The site on this VOC domain-containing protein from Myxococcia posed a mixed chemical problem: aromatic rings and exposed backbone lay among mostly acidic side chains, so a binder had to cover nonpolar surface without stranding the polar groups around it. All structures and binding effects described here were computed, and none was measured.

Target sequence: MPISGYDHVALPAKNPEALIAFYKKLGMPILYEEQWRAGKLPAFAVQVGPHAKLNFHDPKLWQDAGFEARGPTAEPGCGDLCFVFDGTIEEAEALIRAAGAEIAYGPFDQPGGADAGRREGTSVYTRDPDGNLVELMTYPAVGRDSAMALLPREPKG

Starting nanobody: QVQLQESGGGLVQAGGSLRLSCTYSGQTSDIAVVGWFRQAPGKERETVATILMSKGGTQYADAVKGRFTISRDNAKDTVYLEMNSLKPEDTAVYYCASLLDGGRAGDYSNWGQGTQVTVSS

Predicted complex (target, then binder):
């Protein structure tokens, strides 16, 4: 498949310092932080797994009427984001609270993107300091041995 | 702003089935989660099942998993609780309630009047 994955998405930031602190507390690396603090790059990013990032445009950039390389209706807080969490849903809840945030919704069982939307995960929701919706999803609904997922669908019921 | 009305309660034999309806009206775009709750005499109110209105995600209390199903019909502005394999322990007043967008988890702001479910042995 020529298109094989996400590389990045970009959002306008309202509170860069608070966003950086929040995502660090979730254990996510911040990219380009030194260049941003030095005023050399009007953006920073959050690393999402090995192959993707979430870009944040600094207010000086996205509020500039001459900057057109963005979603023209995007406002801070417009994000509805889901990250895969490696752990239990209880650990995800604990991480959110340790980051100083509240649980907005959940936990819920629902399909995520895995297995073309067929795999059900368990997720909880919070909000980052800009009000973006942040979902942490775990995939414990299928046995931990994914290679063994070919077994009959009614093992115990 | 948001109004909720339960219906469908009644008397049923153990092992029987019942479907409760929660019809919602008003500023329905503000509803993030609808939940079913129950309270037996002398007991604390407890969560039975919840549904995320935007994406349909569900959660159930352990005591009802596999027996109860929460669902929604957006065309009818209604959330259902299908209750199967009913037990005398399910006897309670059942309430639906809504959690509004921007509210805190567990902070259900609007409640229905309740509907009695009685399961005889």
């Amino acid at each position: 498949m020529p298109i094989s994955g996400y590389d990045h998405v970009a959002l306008p930031a309202k509170n860069p310092e608070a966003l950086i602190a929040f995502y660090k507390k979730l254990g996510m690396p911040i990219l380009y932080e030194e260049q941003w603090r030095a005023g050399k790059l009007p953006a920073f990013a959050v690393q999402v797994g090995p192959h993707a990032k979430l870009n944040f445009h600094d207010p000086k950039l996205w509020q500039d009427a001459g900057f057109e390389a963005r979603g023209p209706t995007a406002e801070p807080g417009c994000g509805d984001l889901c990250f895969v969490f490696d752990g239990t849903i209880e650990e995800a809840e604990a991480l959110i609270r340790a980051a100083g945030a509240e649980i907005a919704y959940g936990p819920f069982d629902q399909p995520g993107g895995a297995d073309a939307g067929r795999r059900e995960g368990t997720s909880v929701y919070t909000r980052d300091p800009d009000g973006n919706l942040v979902e942490l999803m775990t995939y414990p609904a299928v046995g931990r041995d994914s290679a063994m997922a070919l077994l009959p669908r009614e093992p115990k019921g | 702003q948001v109004q909720l009305q339960e219906s469908g309660g009644g008397l049923v034999q153990a092992g029987g089935s019942l479907r409760l309806s929660c019809t919602y009206s008003g500023q329905t775009s503000d509803i993030a989660v609808v939940g079913w709750f129950r309270q037996a005499p002398g007991k604390e109110r407890e969560t039975v099942a919840t549904i995320l209105m935007s994406k349909g995600g569900t959660q159930y209390a352990d005591a009802v998993k596999g027996r109860f199903t929460i669902s929604r019909d957006n065309a009818k502005d209604t959330v259902y609780l299908e209750m199967n394999s009913l037990k005398p322990e399910d006897t309670a007043v059942y309430y639906c309630a809504s959690l509004l967008d921007g509210g805190r988890a567990g902070d259900y702001s609007n409640w229905g009047q309740g509907t009695q479910v009685t399961v005889s042995s």

Numbering is sequential along each chain and follows no antibody scheme. Initially, the nanobody's CDR1 lay against target Y105 and F108, CDR2 reached the strands around target F108 and Y125, and CDR3 followed the target loop from E102 to Y105. Each design changed the best binder so far, called the parent sequence.

The first design, G57P+T58V+G102E, altered CDR2 and CDR3. Binder G57 had grazed target F108, D109 and Q110, T58 had shared a backbone hydrogen bond with target D109, and G102 had grazed target Y105. Predicted association was disfavored relative to the parent sequence. No reliable pose emerged, and no single change could be blamed.

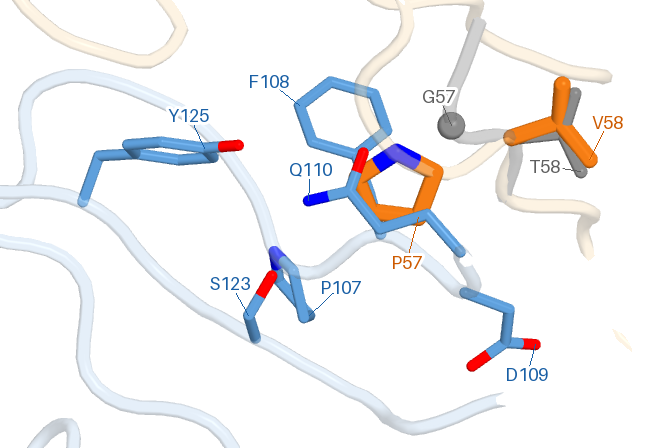
G57P and T58V overlaid on the parent pose near target F108, D109 and Q110, with old side chains gray, new ones orange and target residues blue. Dashes in these pictures mark polar contacts in a single prediction; the text follows the consensus of the predictions, so the two can differ.

R104L replaced a CDR3 arginine that formed a salt bridge with target E102. It was expected to weaken binding. The binder could not be placed with confidence, and losing the charge pair may have been costly in this background.

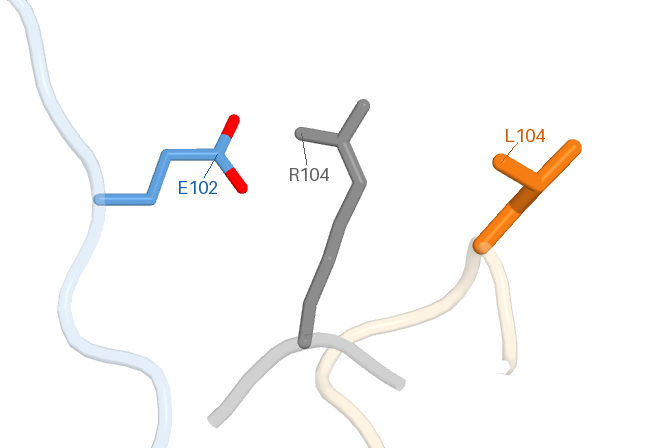
R104L overlaid on the parent pose beside target E102.

G57W put an indole where the CDR2 glycine had skimmed target F108, D109 and Q110. With it, the modelled binder held the target less firmly. Its pose was uncertain, perhaps because so large a ring could not fit against the target strand.

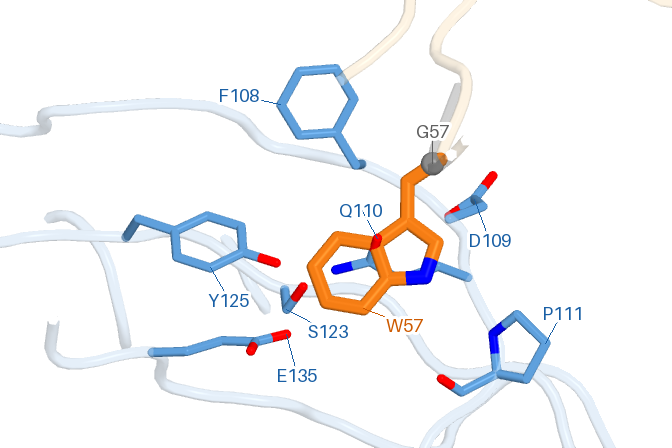
G57W overlaid on the parent pose near target F108, Q110 and Y125.

T58Y changed the CDR2 residue whose backbone paired with target D109. It was predicted to be an improvement and was carried forward. The tyrosine kept that bond, rested against target D109 and hydrogen-bonded to target E120, suggesting that its longer reach added useful contacts.

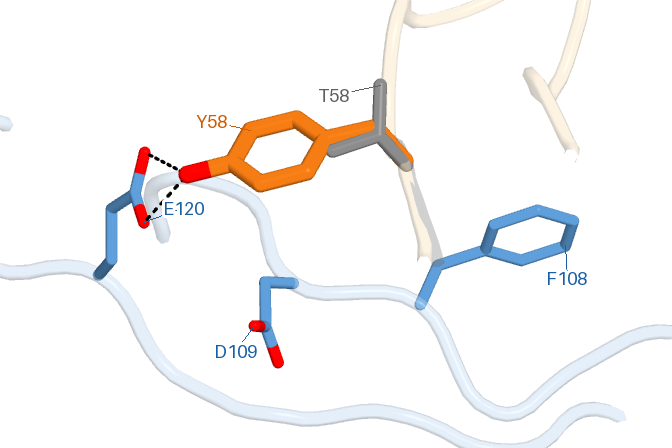
T58Y with target F108, D109 and E120.

D101S+R104S removed two CDR3 charges: binder D101 had hydrogen-bonded to target Y105, and R104 had paired with target E102. The changes seemed not to matter for predicted binding and were dropped. Binder S101 only brushed target Y105, but S104 hydrogen-bonded to target E102. New hydrogen bonds from binder K55 to target Y125 and from binder A105 to target A104 may have offset the losses.

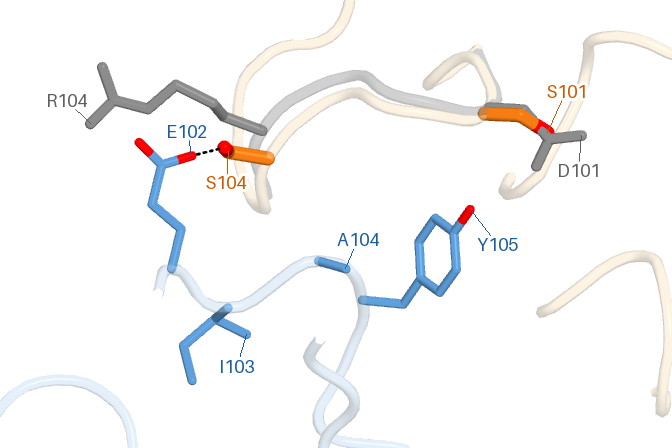
D101S+R104S beside the target loop from E102 to Y105.

T50N altered a CDR2 residue in marginal contact with target F108. Predicted association was on par with the parent sequence, which was retained. Although the pose shifted, asparagine also scarcely reached the ring, consistent with the unchanged outcome.

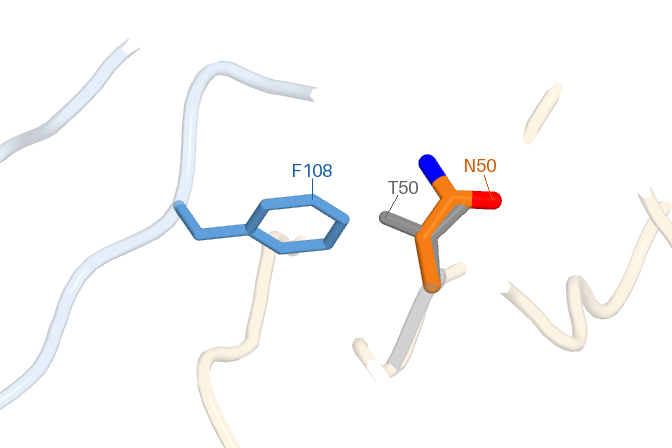
T50N near target F108, with the old binder overlaid on the new pose.

V33Y+G57Q enlarged a CDR1 valine resting on target F108 and the glycine beside target F108 to Q110. The pair was expected to weaken binding greatly. No dependable pose was found, and crowding at either position was a plausible cause.

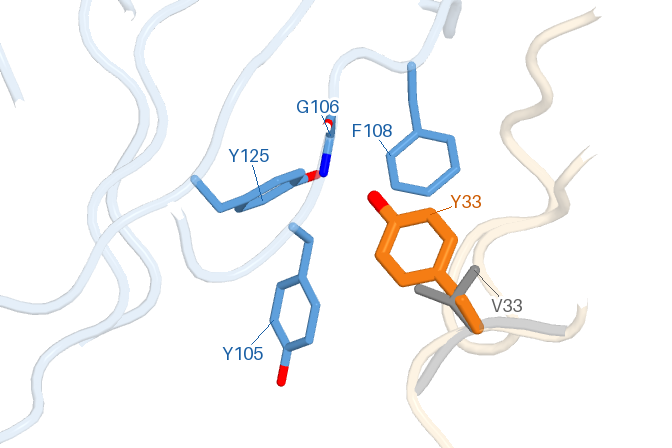
V33Y overlaid on the parent pose near target Y105, F108 and Y125.

In T50N+L100R+R104L, the threonine had grazed target F108, the CDR3 leucine had lacked a steady partner, and the arginine had formed a salt bridge with target E102. The modelled binder held the target more firmly, and all three changes were kept. Binder N50 and R100 only brushed target F108 and Y105, respectively, while L104 lay against target E102. Backbone hydrogen bonds appeared from binder G102 to target Y105 and from binder A105 to target A104. CDR3 may have settled better as a whole, since neither T50N nor R104L had helped when tried alone, but L100R was never isolated.

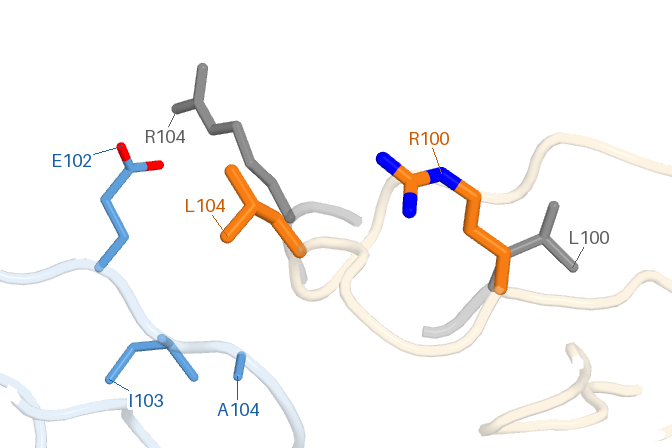
L100R and R104L with target E102, I103 and A104.

Y58T+L99V shortened the tyrosine contacting target D109 and E120 and a CDR3 leucine lying on target Y105. It was predicted to be a large setback. Binder T58 kept only the backbone bond, and V99 had no steady contact. These losses probably outweighed new packing of binder V33 and L52 against target Y105.

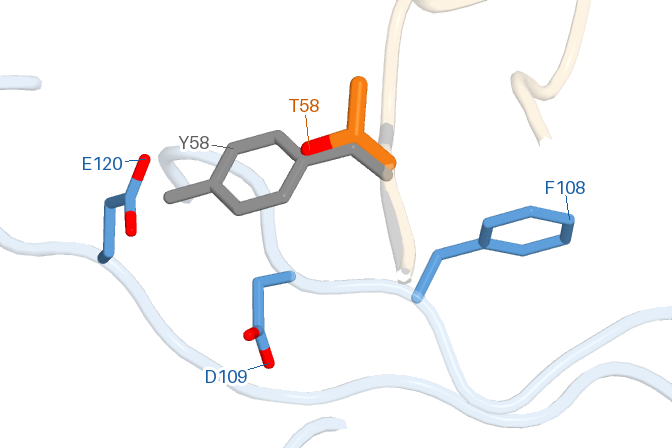
Y58T with target F108, D109 and E120.

L52Q+K55Y+Y58S recast CDR2, where L52 had covered target F108 and Y125, K55 had formed salt bridges with target D80 and E135, and Y58 had engaged target D109 and E120. The combination seemed to hurt predicted binding badly. It gave no reliable pose, possibly because nonpolar packing and charge pairing were removed together.

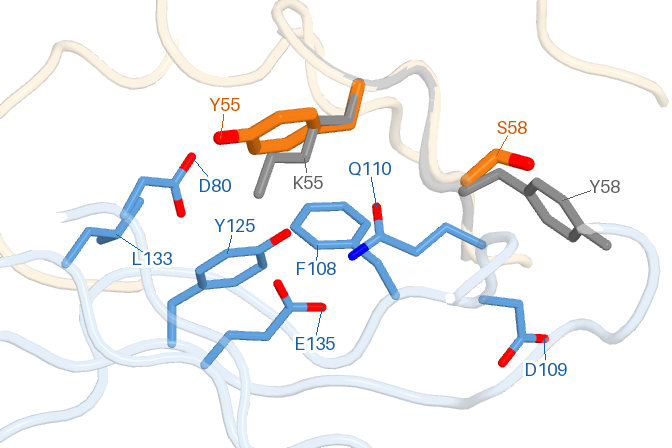
K55Y and Y58S overlaid on the parent pose near target D80, D109 and E135.

G102Y replaced the CDR3 glycine whose backbone hydrogen-bonded to target Y105. Computed association was disfavored relative to the parent sequence. The new tyrosine found no steady partner, and the bond between binder A105 and target A104 disappeared, suggesting that the loop depended on glycine's small size or flexibility.

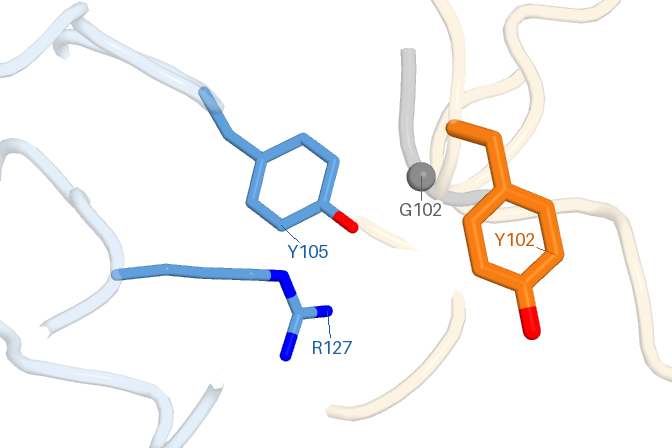
G102Y with target Y105 and R127.

L52V+G57H trimmed the leucine on target F108 and Y125 and enlarged the glycine skirting target F108 to Q110. It was expected to weaken binding sharply. The binder could not be placed reliably, so lost packing and added crowding both remained possible explanations.

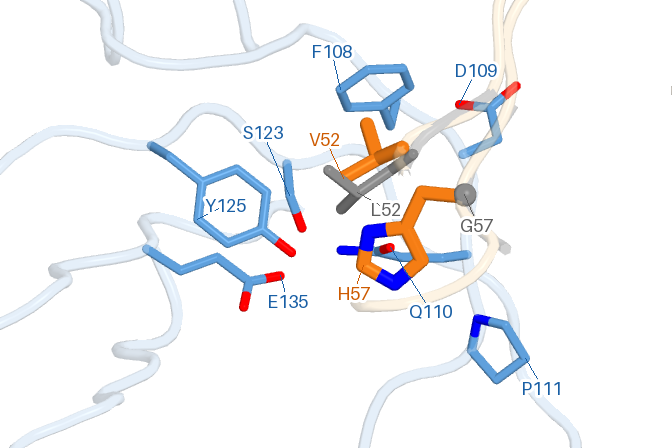
L52V+G57H overlaid on the parent pose near target F108, Q110 and Y125.

G102L put an aliphatic side chain on the glycine bonded to target Y105. The modelled binder held the target far less firmly. The leucine made no lasting contact, binder Q59 and L99 left target P107 and Y105, respectively, and binder A105 lost its backbone bond to target I103. Bulk here apparently disturbed the interface beyond CDR3.

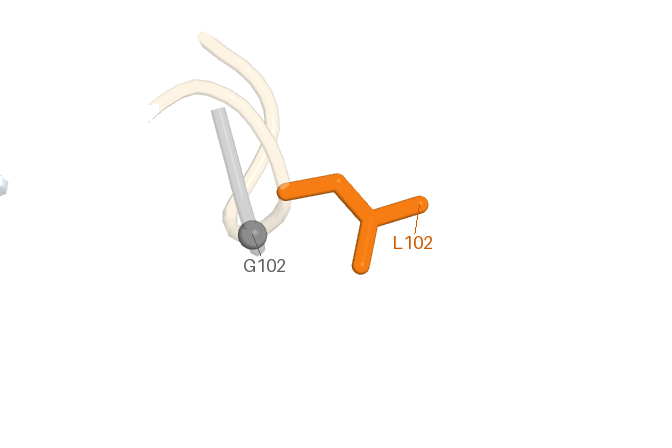
G102L, with the old binder overlaid on the new pose and no target residue near enough to draw.

Q59F+G102F changed a CDR2 glutamine resting on target P107 and the same glycine bonded to target Y105. The predictions made it a likely setback. Binder F59 only skimmed target P107 and F108, and F102 had no steady partner. Binder V33 and L52 gained contact with target Y105, but binder L104 and A105 lost their hold on target E102 and I103. This resembled the other replacements of binder G102, although Q59F may have contributed.

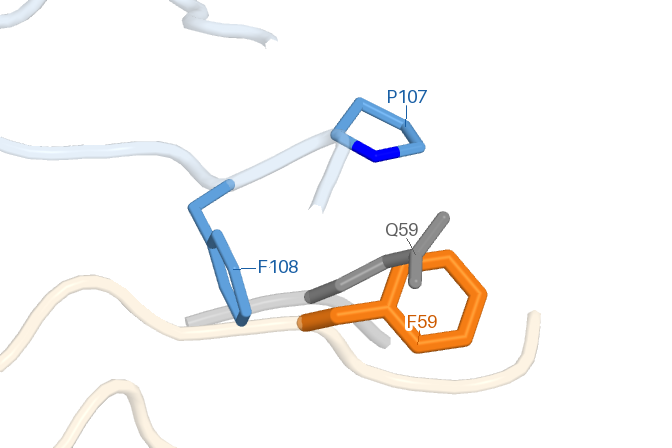
Q59F with target P107 and F108.

N50Q+A105R lengthened an asparagine that scarcely reached target F108 and a CDR3 alanine that lay on target I103 and paired with the backbone of target I103 and A104. The pair seemed to help predicted binding greatly and was carried forward. Binder Q50 now packed against target F108, and binder V33 against target Y105. Binder R105 kept the alanine's contacts and added a salt bridge to target E93, on a helix, and a hydrogen bond to the backbone of target G106. The extra reach probably outweighed repulsion from nearby target R97, though the two changes were not tested separately.

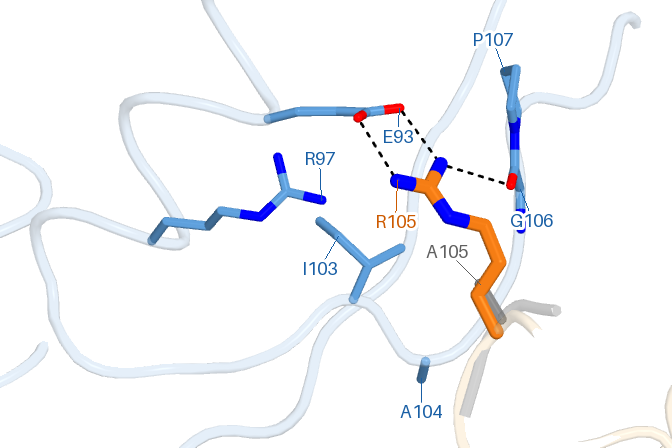
A105R with target E93, R97, I103, A104 and G106.

T28S+D101G changed a CDR1 threonine without steady contacts and the aspartate hydrogen-bonded to target Y105. Predicted association was on par with the parent sequence, which stayed in place. Binder S28 remained unengaged, while the G101 backbone bonded to target Y105 and R127. Binder G102 lost its bond to target Y105, so gains and losses may have cancelled.

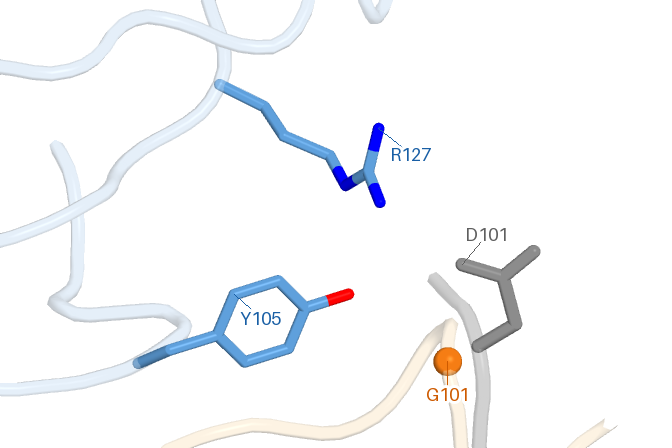
D101G with target Y105 and R127.

K55R+G57R replaced the lysine bridging target D80 and E135 and the glycine next to target F108 to Q110. It was expected to weaken binding severely. No trustworthy pose resulted despite the acidic surroundings. Bulk at binder position 57 was again a possible cause, as was a poor fit of arginine between the two carboxylates.

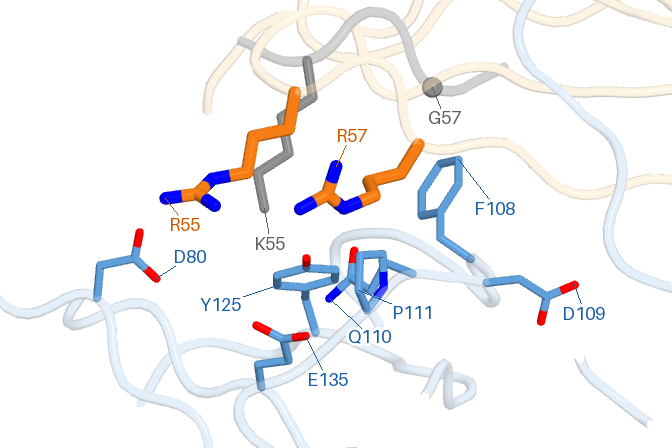
K55R+G57R overlaid on the parent pose near target D80, D109 and E135.

R105L replaced the arginine that linked target E93 with target I103, A104 and G106. The modelled binder held the target far less firmly. The pose shifted, and leucine kept only the packing against target I103. Binder K55 traded its hydrogen bond to target Y125 for packing and lost its salt bridge to target E135, while binder G102 lost its bond to target Y105. The arginine's polar contacts thus appeared to help position the whole binder.

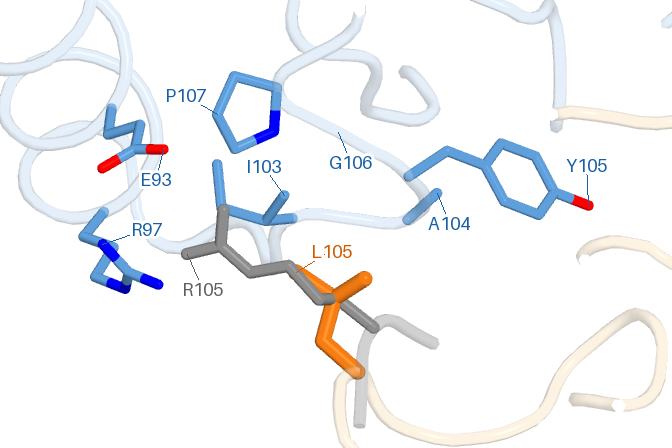
R105L with target E93, R97, I103 and G106.

The best design overall carried T50Q+T58Y+L100R+R104L+A105R. It was predicted to bind far better than the starting nanobody, with a confidently modelled interface.

Final sequence: QVQLQESGGGLVQAGGSLRLSCTYSGQTSDIAVVGWFRQAPGKERETVAQILMSKGGYQYADAVKGRFTISRDNAKDTVYLEMNSLKPEDTAVYYCASLRDGGLRGDYSNWGQGTQVTVSS

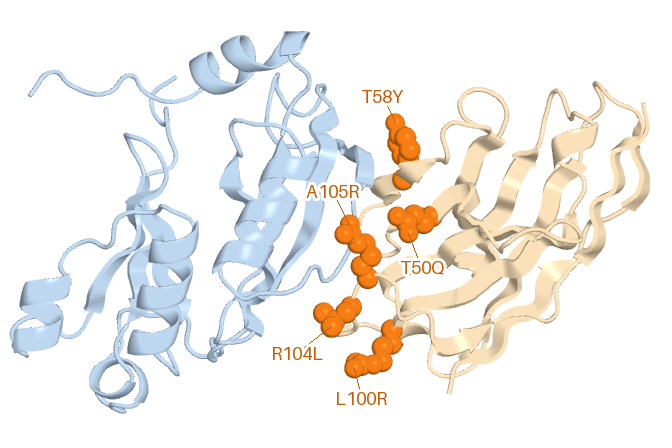
The final complex, with the target pale blue, the binder pale orange and side chains that differ from the start as orange spheres.

The predictions favored a binder that covered the target's aromatic rings and secured polar contacts on either side. Binder A32, V33, L52 and L99 supplied compact nonpolar side chains for target Y105, F108 and Y125, joined by binder Q50 on target F108 and binder Q59 on target P107. In CDR2, the favored residues were lysine at 55, between target D80 and E135, and tyrosine at 58, reaching target D109 and E120. In CDR3, they were arginine at 105, reaching target E93, and a backbone able to pair with target I103 and A104. Binder positions 101 and 104 could give up their charges in some combinations, although R104L alone was disfavored.

The predictions argued against shortening the packing residues, replacing binder R105 with leucine, or adding bulk at binder G57 and G102. Every design that replaced either glycine fared worse, which suggested that these positions served the interface by staying small.